A helical minibinder against a phage protein

The starting design was a 92-residue minibinder that laid three helices against the strands and loops of a phage protein, or possibly one domain of it.

Target sequence: MKQKVHSVSYLAKAEFEFKNGVYDLVAIPSGAEVVKVTLEVVGSPTTGTVSVGFKDEANKNYFLTLEDMNKDRNAMSAKDYTATSNKVVVAEVKNAHETDIKGVLRVLYFLPSVIEVEY

Starting binder sequence: GGKMEVKSKNAEELLKLLKLHAKNIKQGDPEIGLEVKFERKGNTLFIEFFVSKENAEKNFHAIRQFFQIIYPNASPEEIEKAAKEMLEEALQ

Co-folded model of the target and the binder:
């Protein structure tokens, strides 16, 4: 009997300026299982929205949207993702009017790893 | 370090993706000891891996992630074999 195990987890972290624009932040290899995406906005902004999704989609909000900086400056994804091709995770910032504000994106994913065990 | 050449009809976009991945690795583990150099001439990428013996296991996994991006349709077995060979070359 042979058993093939297992996944190895990877944490990708990327920082970006909380200014209007679209930022290419994290590369996701084909075959990855994305289980958590978190966004933190560092500072005390009162303006701006940010969404996190895929570069190749018109709406860059697959994972999360953070819409009101007066209520929350942290968000986490409601969806998992199984990559069947290489993907780029982006953040899109709109209506940001303050300076010296930073965003931090964290993506946790597993990439299949095969160690064949025989007994 | 360990060297490879990759021919791709989309070499410029592949290079951008690999550079983004290299940045992600360094930001996630600044002490990983892996350095990756890239050069593009037309549709050919030249890649050189510089690795840390102290972090060989982490460097192996990072190299295998690069190989998964470069060869997205390769089997896990093929990727792991190629990454191990690259790590061994880079350690010399």
């Amino acid at each position: 009997m042979k058993q093939k195990v297992h996944s190895v987890s990877y944490l990708a972290k990327a920082e970006f300026e909380f200014k209007n624009g679209v930022y290419d932040l994290v590369a996701i290899p084909s075959g990855a299982e994305v289980v958590k995406v978190t966004l933190e906005v560092v500072g005390s902004p009162t303006t701006g929205t940010v969404s996190v999704g895929f570069k190749d989609e018109a709406n860059k909000n697959y994972f999360l949207t953070l819409e009101d900086m007066n209520k929350d400056r942290n968000a986490m994804s409601a969806k998992d993702y199984t990559a069947t091709s290489n993907k780029v995770v982006v953040a899109e910032v709109k209506n940001a009017h303050e300076t010296d504000i930073k965003g931090v994106l964290r993506v946790l994913y597993f990439l299949p790893s095969v160690i064949e065990v025989e007994y | 370090g360990g060297k490879m050449e990759v021919k791709s009809k989309n070499a410029e976009e592949l290079l951008k993706l690999l550079k983004l991945h290299a940045k992600n690795i360094k930001q996630g583990d600044p002490e990983i000891g892996l350095e990756v150099k890239f050069e593009r001439k037309g549709n050919t990428l030249f890649i050189e891996f510089f690795v840390s013996k102290e972090n060989a296991e982490k460097n192996f996994h990072a190299i295998r992630q690069f190989f998964q991006i470069i060869y997205p349709n390769a089997s896990p077995e093929e990727i792991e074999k190629a990454a191990k060979e690259m790590l061994e070359e880079a350690l010399q």

On the binder's first helix, L17, L20 and N24 lay along the target strand running from D24 to A27. On the second, H61, R64, Q65, Q68 and I69 covered a surface that included target Y10, P29 and L111. The third helix brought E77 and E80 to the target loop around S113 and V114. All the structures and effects on binding described here came from computation, not from experiment.

Round 1 made the substitutions L20→F/R64→L, and predicted binding was greatly reduced. Binder L20 had rested against target D24 through A27, while R64 had hydrogen-bonded to target Y10 and the P112 backbone. The variant could not be placed reliably. Phenylalanine may have been too bulky, and leucine cannot supply arginine's hydrogen bonds, but either change could have been responsible.

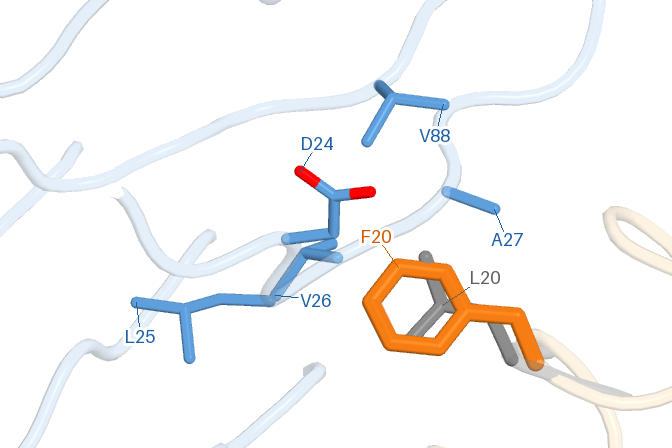
L20→F beside target D24 through A27 and V88, with the old side chain in gray, the new one in orange and target residues in blue. In every panel, a dashed line is a polar contact in that particular model; the description keeps to bonds found in a majority of the models.

Round 2 tried L20→R/N24→E on the starting design. Predicted affinity decreased sharply, and no dependable binding position emerged. Binder N24 had hydrogen-bonded to the backbone of target L25 and A27. Its amide can both donate and accept such bonds, whereas glutamate's carboxylate only accepts. Arginine also put a charge where leucine had provided nonpolar packing.

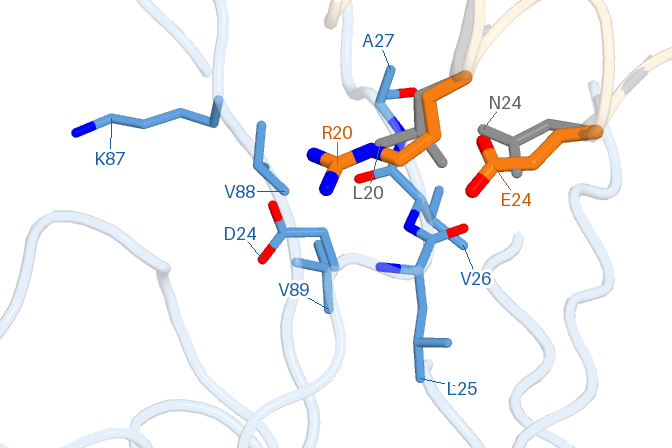
L20→R/N24→E overlaid on the earlier pose, near target D24 through A27 and K87 through V89.

With N24→L/E77→I, the round 3 design was expected to be a much weaker binder. Its placement was uncertain. Leucine is close to asparagine in size, but its side chain cannot hydrogen-bond to the target strand. That is a plausible cause, although replacing E77, which had leaned on target V114, may have contributed.

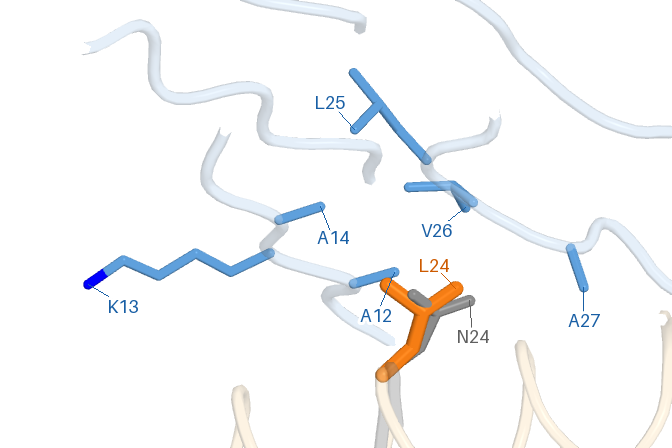
N24→L overlaid on the earlier pose, with target A12 through A14 and L25 through A27.

Round 4 introduced Q27→L/G28→I in the first helix, and predicted binding was improved. Both original residues had only grazed the target. Now L27 packed against target K13, A14 and E15, and I28 against target L11 and K13. Lysine and glutamate have hydrocarbon stems beneath their charged tips, so the pair probably helped by extending nonpolar packing along this strand. Elsewhere, binder F60 reached target I115, binder P76 reached target P112, and N24 traded its backbone partner, target A27, for K13. This design became the running best.

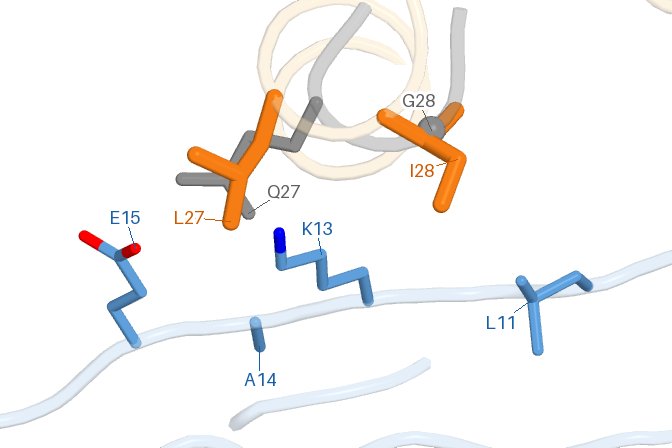
Q27→L/G28→I beside target L11, K13, A14 and E15.

In round 5, L20→A/H61→Y was computed to be highly unfavorable. No convincing complex was found. Alanine removed most of the side chain that had covered target D24 through A27, possibly leaving a gap, while tyrosine put a larger ring where H61 had hydrogen-bonded to target Y10.

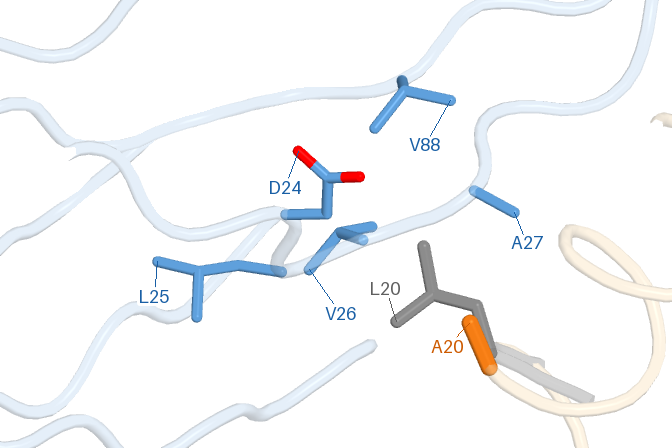
L20→A overlaid on the earlier pose, near target D24 through A27 and V88.

Round 6 tested L20→E/I69→E, and predicted affinity decreased steeply. Binder I69, on the second helix, had packed against target P29 and used its own backbone to hydrogen-bond with target N86. The variant had no reliable placement. Burying carboxylates at two nonpolar contacts is probably costly, and E20 might also have been repelled by target D24.

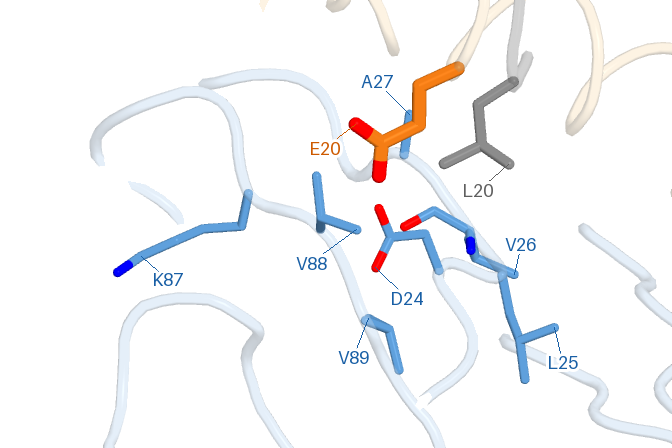
L20→E overlaid on the earlier pose, with target D24 through A27 and K87 through V89.

The round 7 pair, L17→N/E77→P, was predicted to destabilize the complex severely. L17 had contacted target N86, and E77 target V114, but the new contacts could not be established. Proline interrupts a helix's backbone hydrogen bonding and asparagine is a poorer helix former than leucine, so the binder's own structure may have suffered.

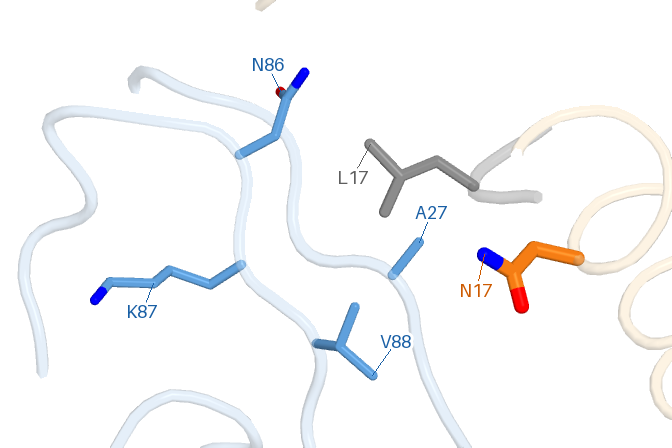
L17→N overlaid on the earlier pose, near target A27 and N86 through V88.

Round 8 brought Q68→R/E80→D, and predicted binding was reduced. R68 kept glutamine's hydrogen bond to the target S30 backbone and its contact with L111, but lost target P29. E80 had hydrogen-bonded to target S113 and the backbone of V114 and I115, whereas D80 merely brushed S113. Aspartate has the same charge but is one carbon shorter, which suggests that reach matters here.

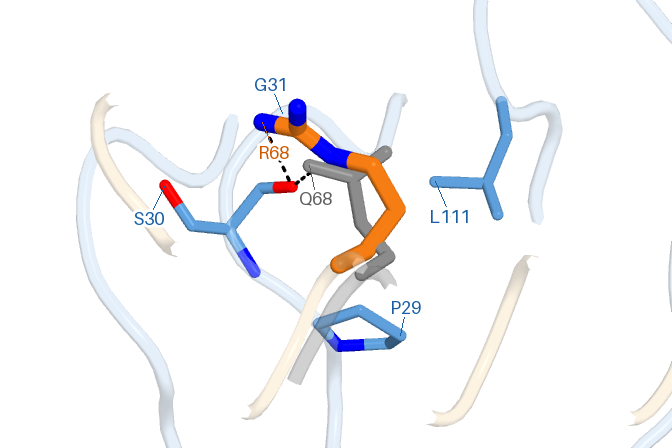
Q68→R among target P29, S30, G31 and L111.

For F60→H/E80→F in round 9, predicted affinity decreased greatly. Neither new residue kept a consistent contact with the target. The packing of F60 against target I115 disappeared along with the hydrogen bonds of E80, which a phenyl ring cannot make. Binder R64 also lost target L111 and P112, suggesting a looser hold on the whole loop.

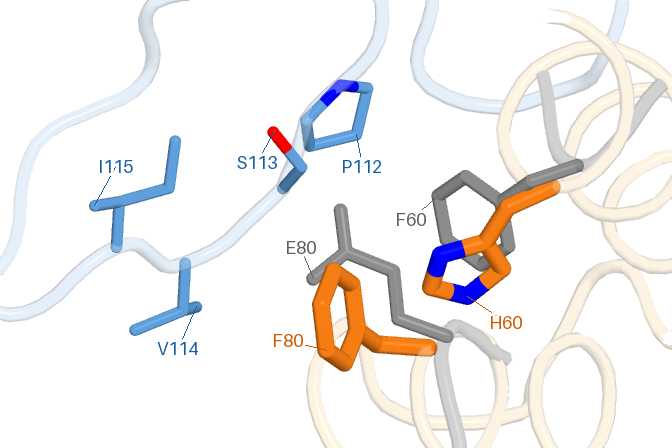
F60→H/E80→F beside target P112 through I115.

Round 10 placed H61→W/Q65→T in the second helix, and predicted binding was essentially unchanged. W61 gave up histidine's hydrogen bond to target Y10 and lay against target V8 and I115. T65 still touched target Y10 but lacked glutamine's bond to target Y109. New packing may have offset the lost polar contacts. The substitutions were not carried forward.

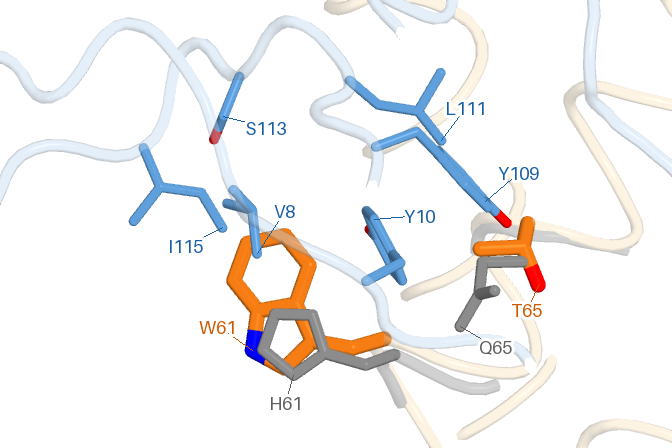
H61→W/Q65→T with target V8, Y10, Y109 and I115.

In round 11, I69→E/P72→A gave what was expected to be a far weaker binder. As in round 6, a design carrying E69 could not be positioned with confidence, consistent with a charge being poorly suited to the ring of target P29. Binder P72 had scarcely met the target, though replacing it could have loosened its loop.

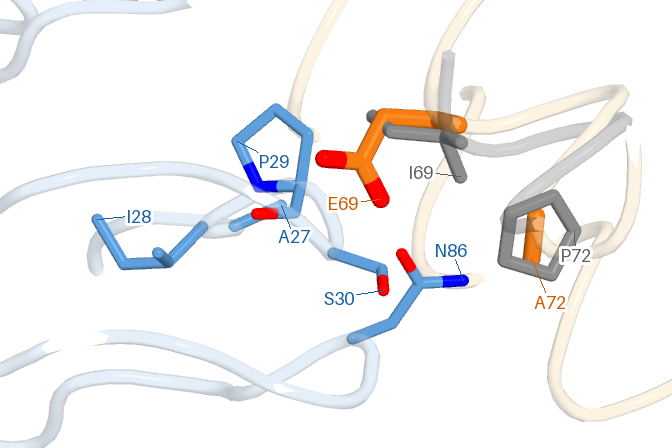
I69→E/P72→A overlaid on the earlier pose, near target A27 through S30 and N86.

Round 12 combined Q68→L/P76→D, which was computed to be strongly unfavorable. The binding geometry was unresolved, leaving only the old contacts as a guide. Leucine could not reproduce the hydrogen bond from Q68 to the target S30 backbone, and aspartate introduced a charge where P76, on the third helix, had met target P112.

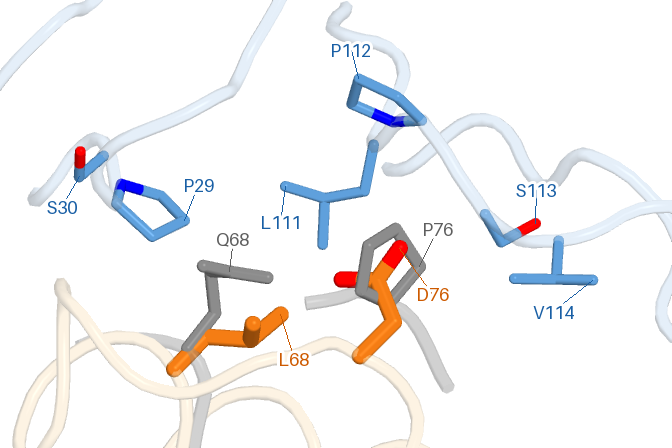
Q68→L/P76→D beside target P29, S30 and L111 through V114.

After Q68→A/E80→K in round 13, predicted binding was much reduced. A68 still touched target P29 and L111, but had no hydrogen bond to S30. K80 made no lasting contact, and binder F60 and R64 lost their partners as well. Lysine reverses glutamate's charge and cannot accept hydrogen bonds, so it probably suited the target loop poorly.

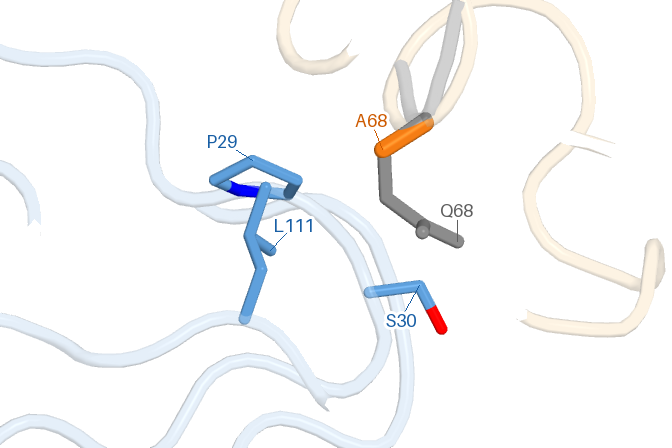
Q68→A with target P29, S30 and L111.

Round 14 applied R64→M/P76→V and was predicted to destabilize the complex greatly. R64 had lain against target L111 while hydrogen-bonding to the P112 backbone, but M64 only skimmed target S113. V76 contacted target S113 in place of P112. Methionine lacks arginine's donor groups, a likely cost that could not be separated from the loss of proline.

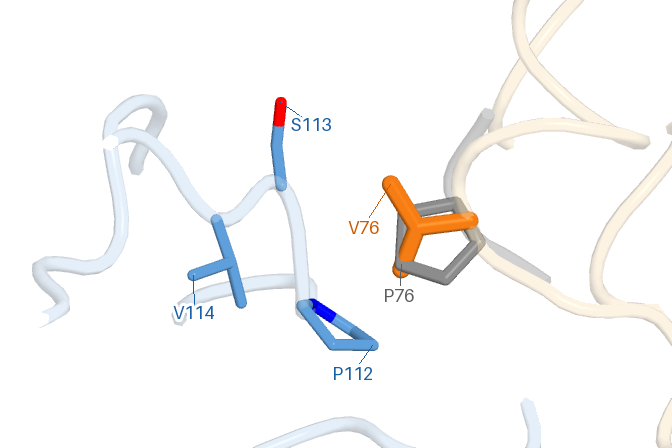
P76→V beside target P112, S113 and V114.

Round 15 made I28→R/I69→V, and predicted affinity decreased by a wide margin. R28 stayed against target L11 and gained a hydrogen bond to its backbone, but lost target K13, perhaps through repulsion between like charges. V69 preserved the contacts of isoleucine, while binder F60, Q68 and E80 each lost some packing. These modest changes do not fully explain so large an effect.

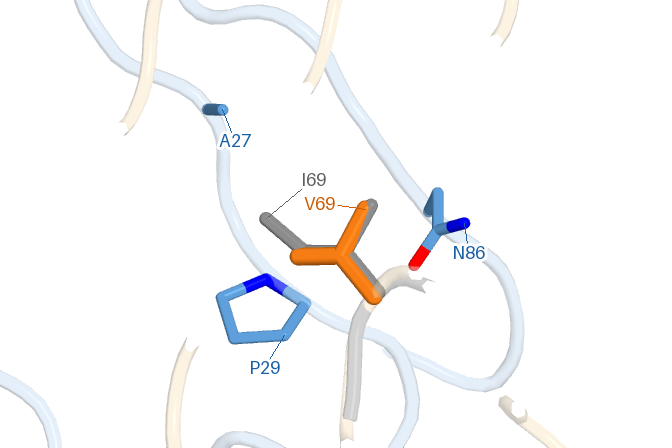
I69→V near target A27, P29 and N86.

In round 16, R64→K/Q68→M was computed to be very unfavorable. K64 retained the positive charge but hardly reached target Y10 and S113, and the bond to the target P112 backbone was gone. M68 lay against target L111 and P112, leaving P29 and S30. Charge alone may not replace arginine's longer, branched hydrogen-bonding group, though both substitutions removed polar contacts.

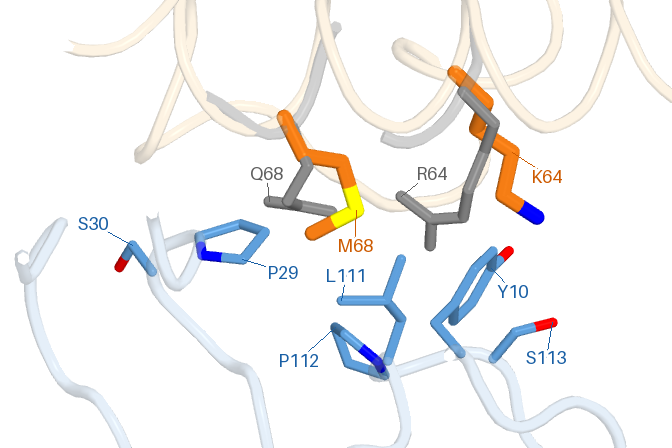
R64→K/Q68→M among target Y10, P29, S30 and L111 through S113.

Round 17 tried N24→I/L27→I, and predicted binding was sharply reduced. Like the earlier variants that replaced N24, this one had no trustworthy placement. The I24 side chain could not make asparagine's bonds to the backbone of target K13 and L25. Isoleucine also branches closer to the helix than leucine does, so I27 may have fitted less well.

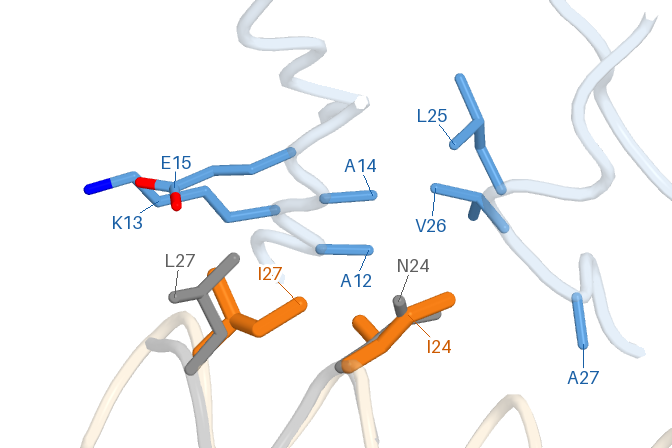
N24→I/L27→I overlaid on the earlier pose, with target A12 through E15 and L25 through A27.

Round 18 introduced H21→L/V51→A, and predicted affinity increased. On the first helix, H21 had grazed target Y109, and L21 only lightly met target A27 and Y109. Binder position 51, in a loop, had no persistent target contact before or after. Direct contacts therefore do not explain the gain. The binder may have settled differently, since N24 regained target A12 and its bond to the A27 backbone, and I69 again packed against target N86, although Q68 lost target L111. This design became the running best.

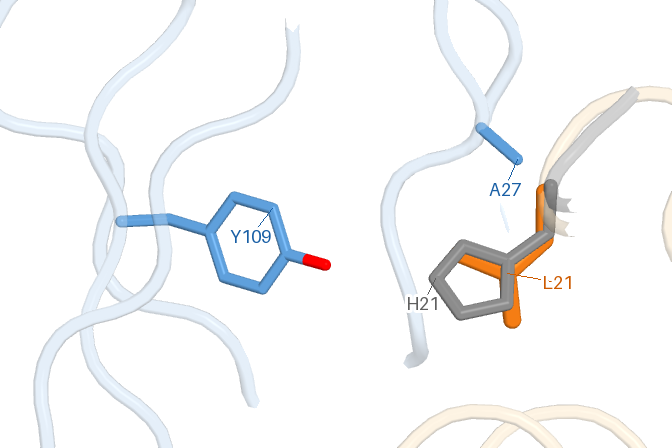
H21→L beside target A27 and Y109.

With L17→T/I28→W, the round 19 design was expected to be a much weaker binder than that running best. T17 lost leucine's contact with target N86 and barely reached target A27 and V88. W28 kept target L11 but not K13. Binder E13 gained a salt bridge to target K55, while Q68 lost its bond to target S30 and P76 left target P112. Threonine may have been too short, or tryptophan too large, to preserve the fit.

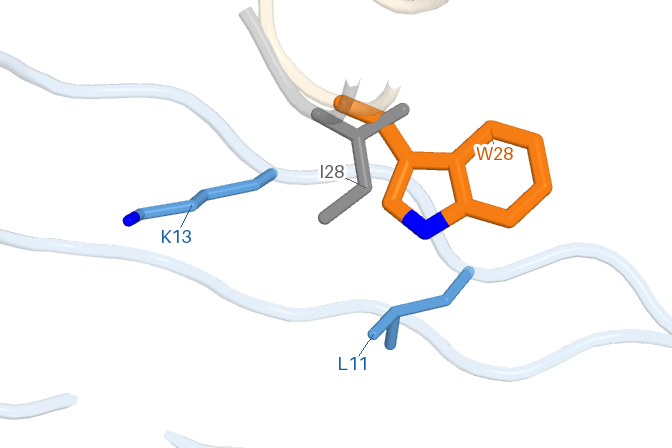
I28→W with target L11 and K13.

The best design overall was that of round 18, carrying H21→L/Q27→L/G28→I/V51→A. Its interface was modelled with confidence, and predicted binding was greatly improved over the start.

Final binder sequence: GGKMEVKSKNAEELLKLLKLLAKNIKLIDPEIGLEVKFERKGNTLFIEFFASKENAEKNFHAIRQFFQIIYPNASPEEIEKAAKEMLEEALQ

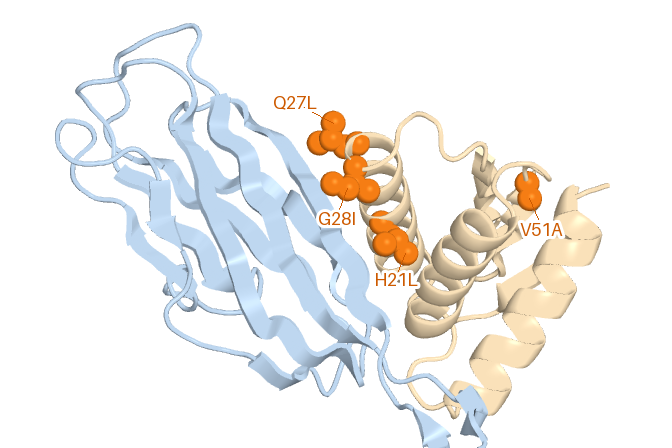
The whole final complex, with the target in pale blue, the binder in pale orange and the side chains that differ from the start as orange spheres.

The predictions favored nonpolar packing on the target's strands combined with hydrogen bonds to its backbone, though the paired substitutions make each single-position preference an inference. On the binder's first helix, that meant leucines at 17 and 20, asparagine at 24 to bond with the backbone of target L25 and A27, and leucine and isoleucine at 27 and 28 to cover the target strand from L11 to E15. Binder L21 and A51 were favored together, perhaps indirectly.

On the other helices, the predictions favored arginine at 64 for the target P112 backbone, glutamine at 68 and isoleucine at 69 around target P29, proline at 76 against target P112, and glutamate at 80 to reach target S113 and V114. Binder positions 61 and 65 tolerated tryptophan and threonine together. The changes to avoid were charges at the nonpolar positions 20, 28 and 69, large changes from the size of L20 or I28, proline within a helix, and side chains at 24, 64, 68 or 80 that alter the original reach or hydrogen-bonding groups, even when the charge stays the same.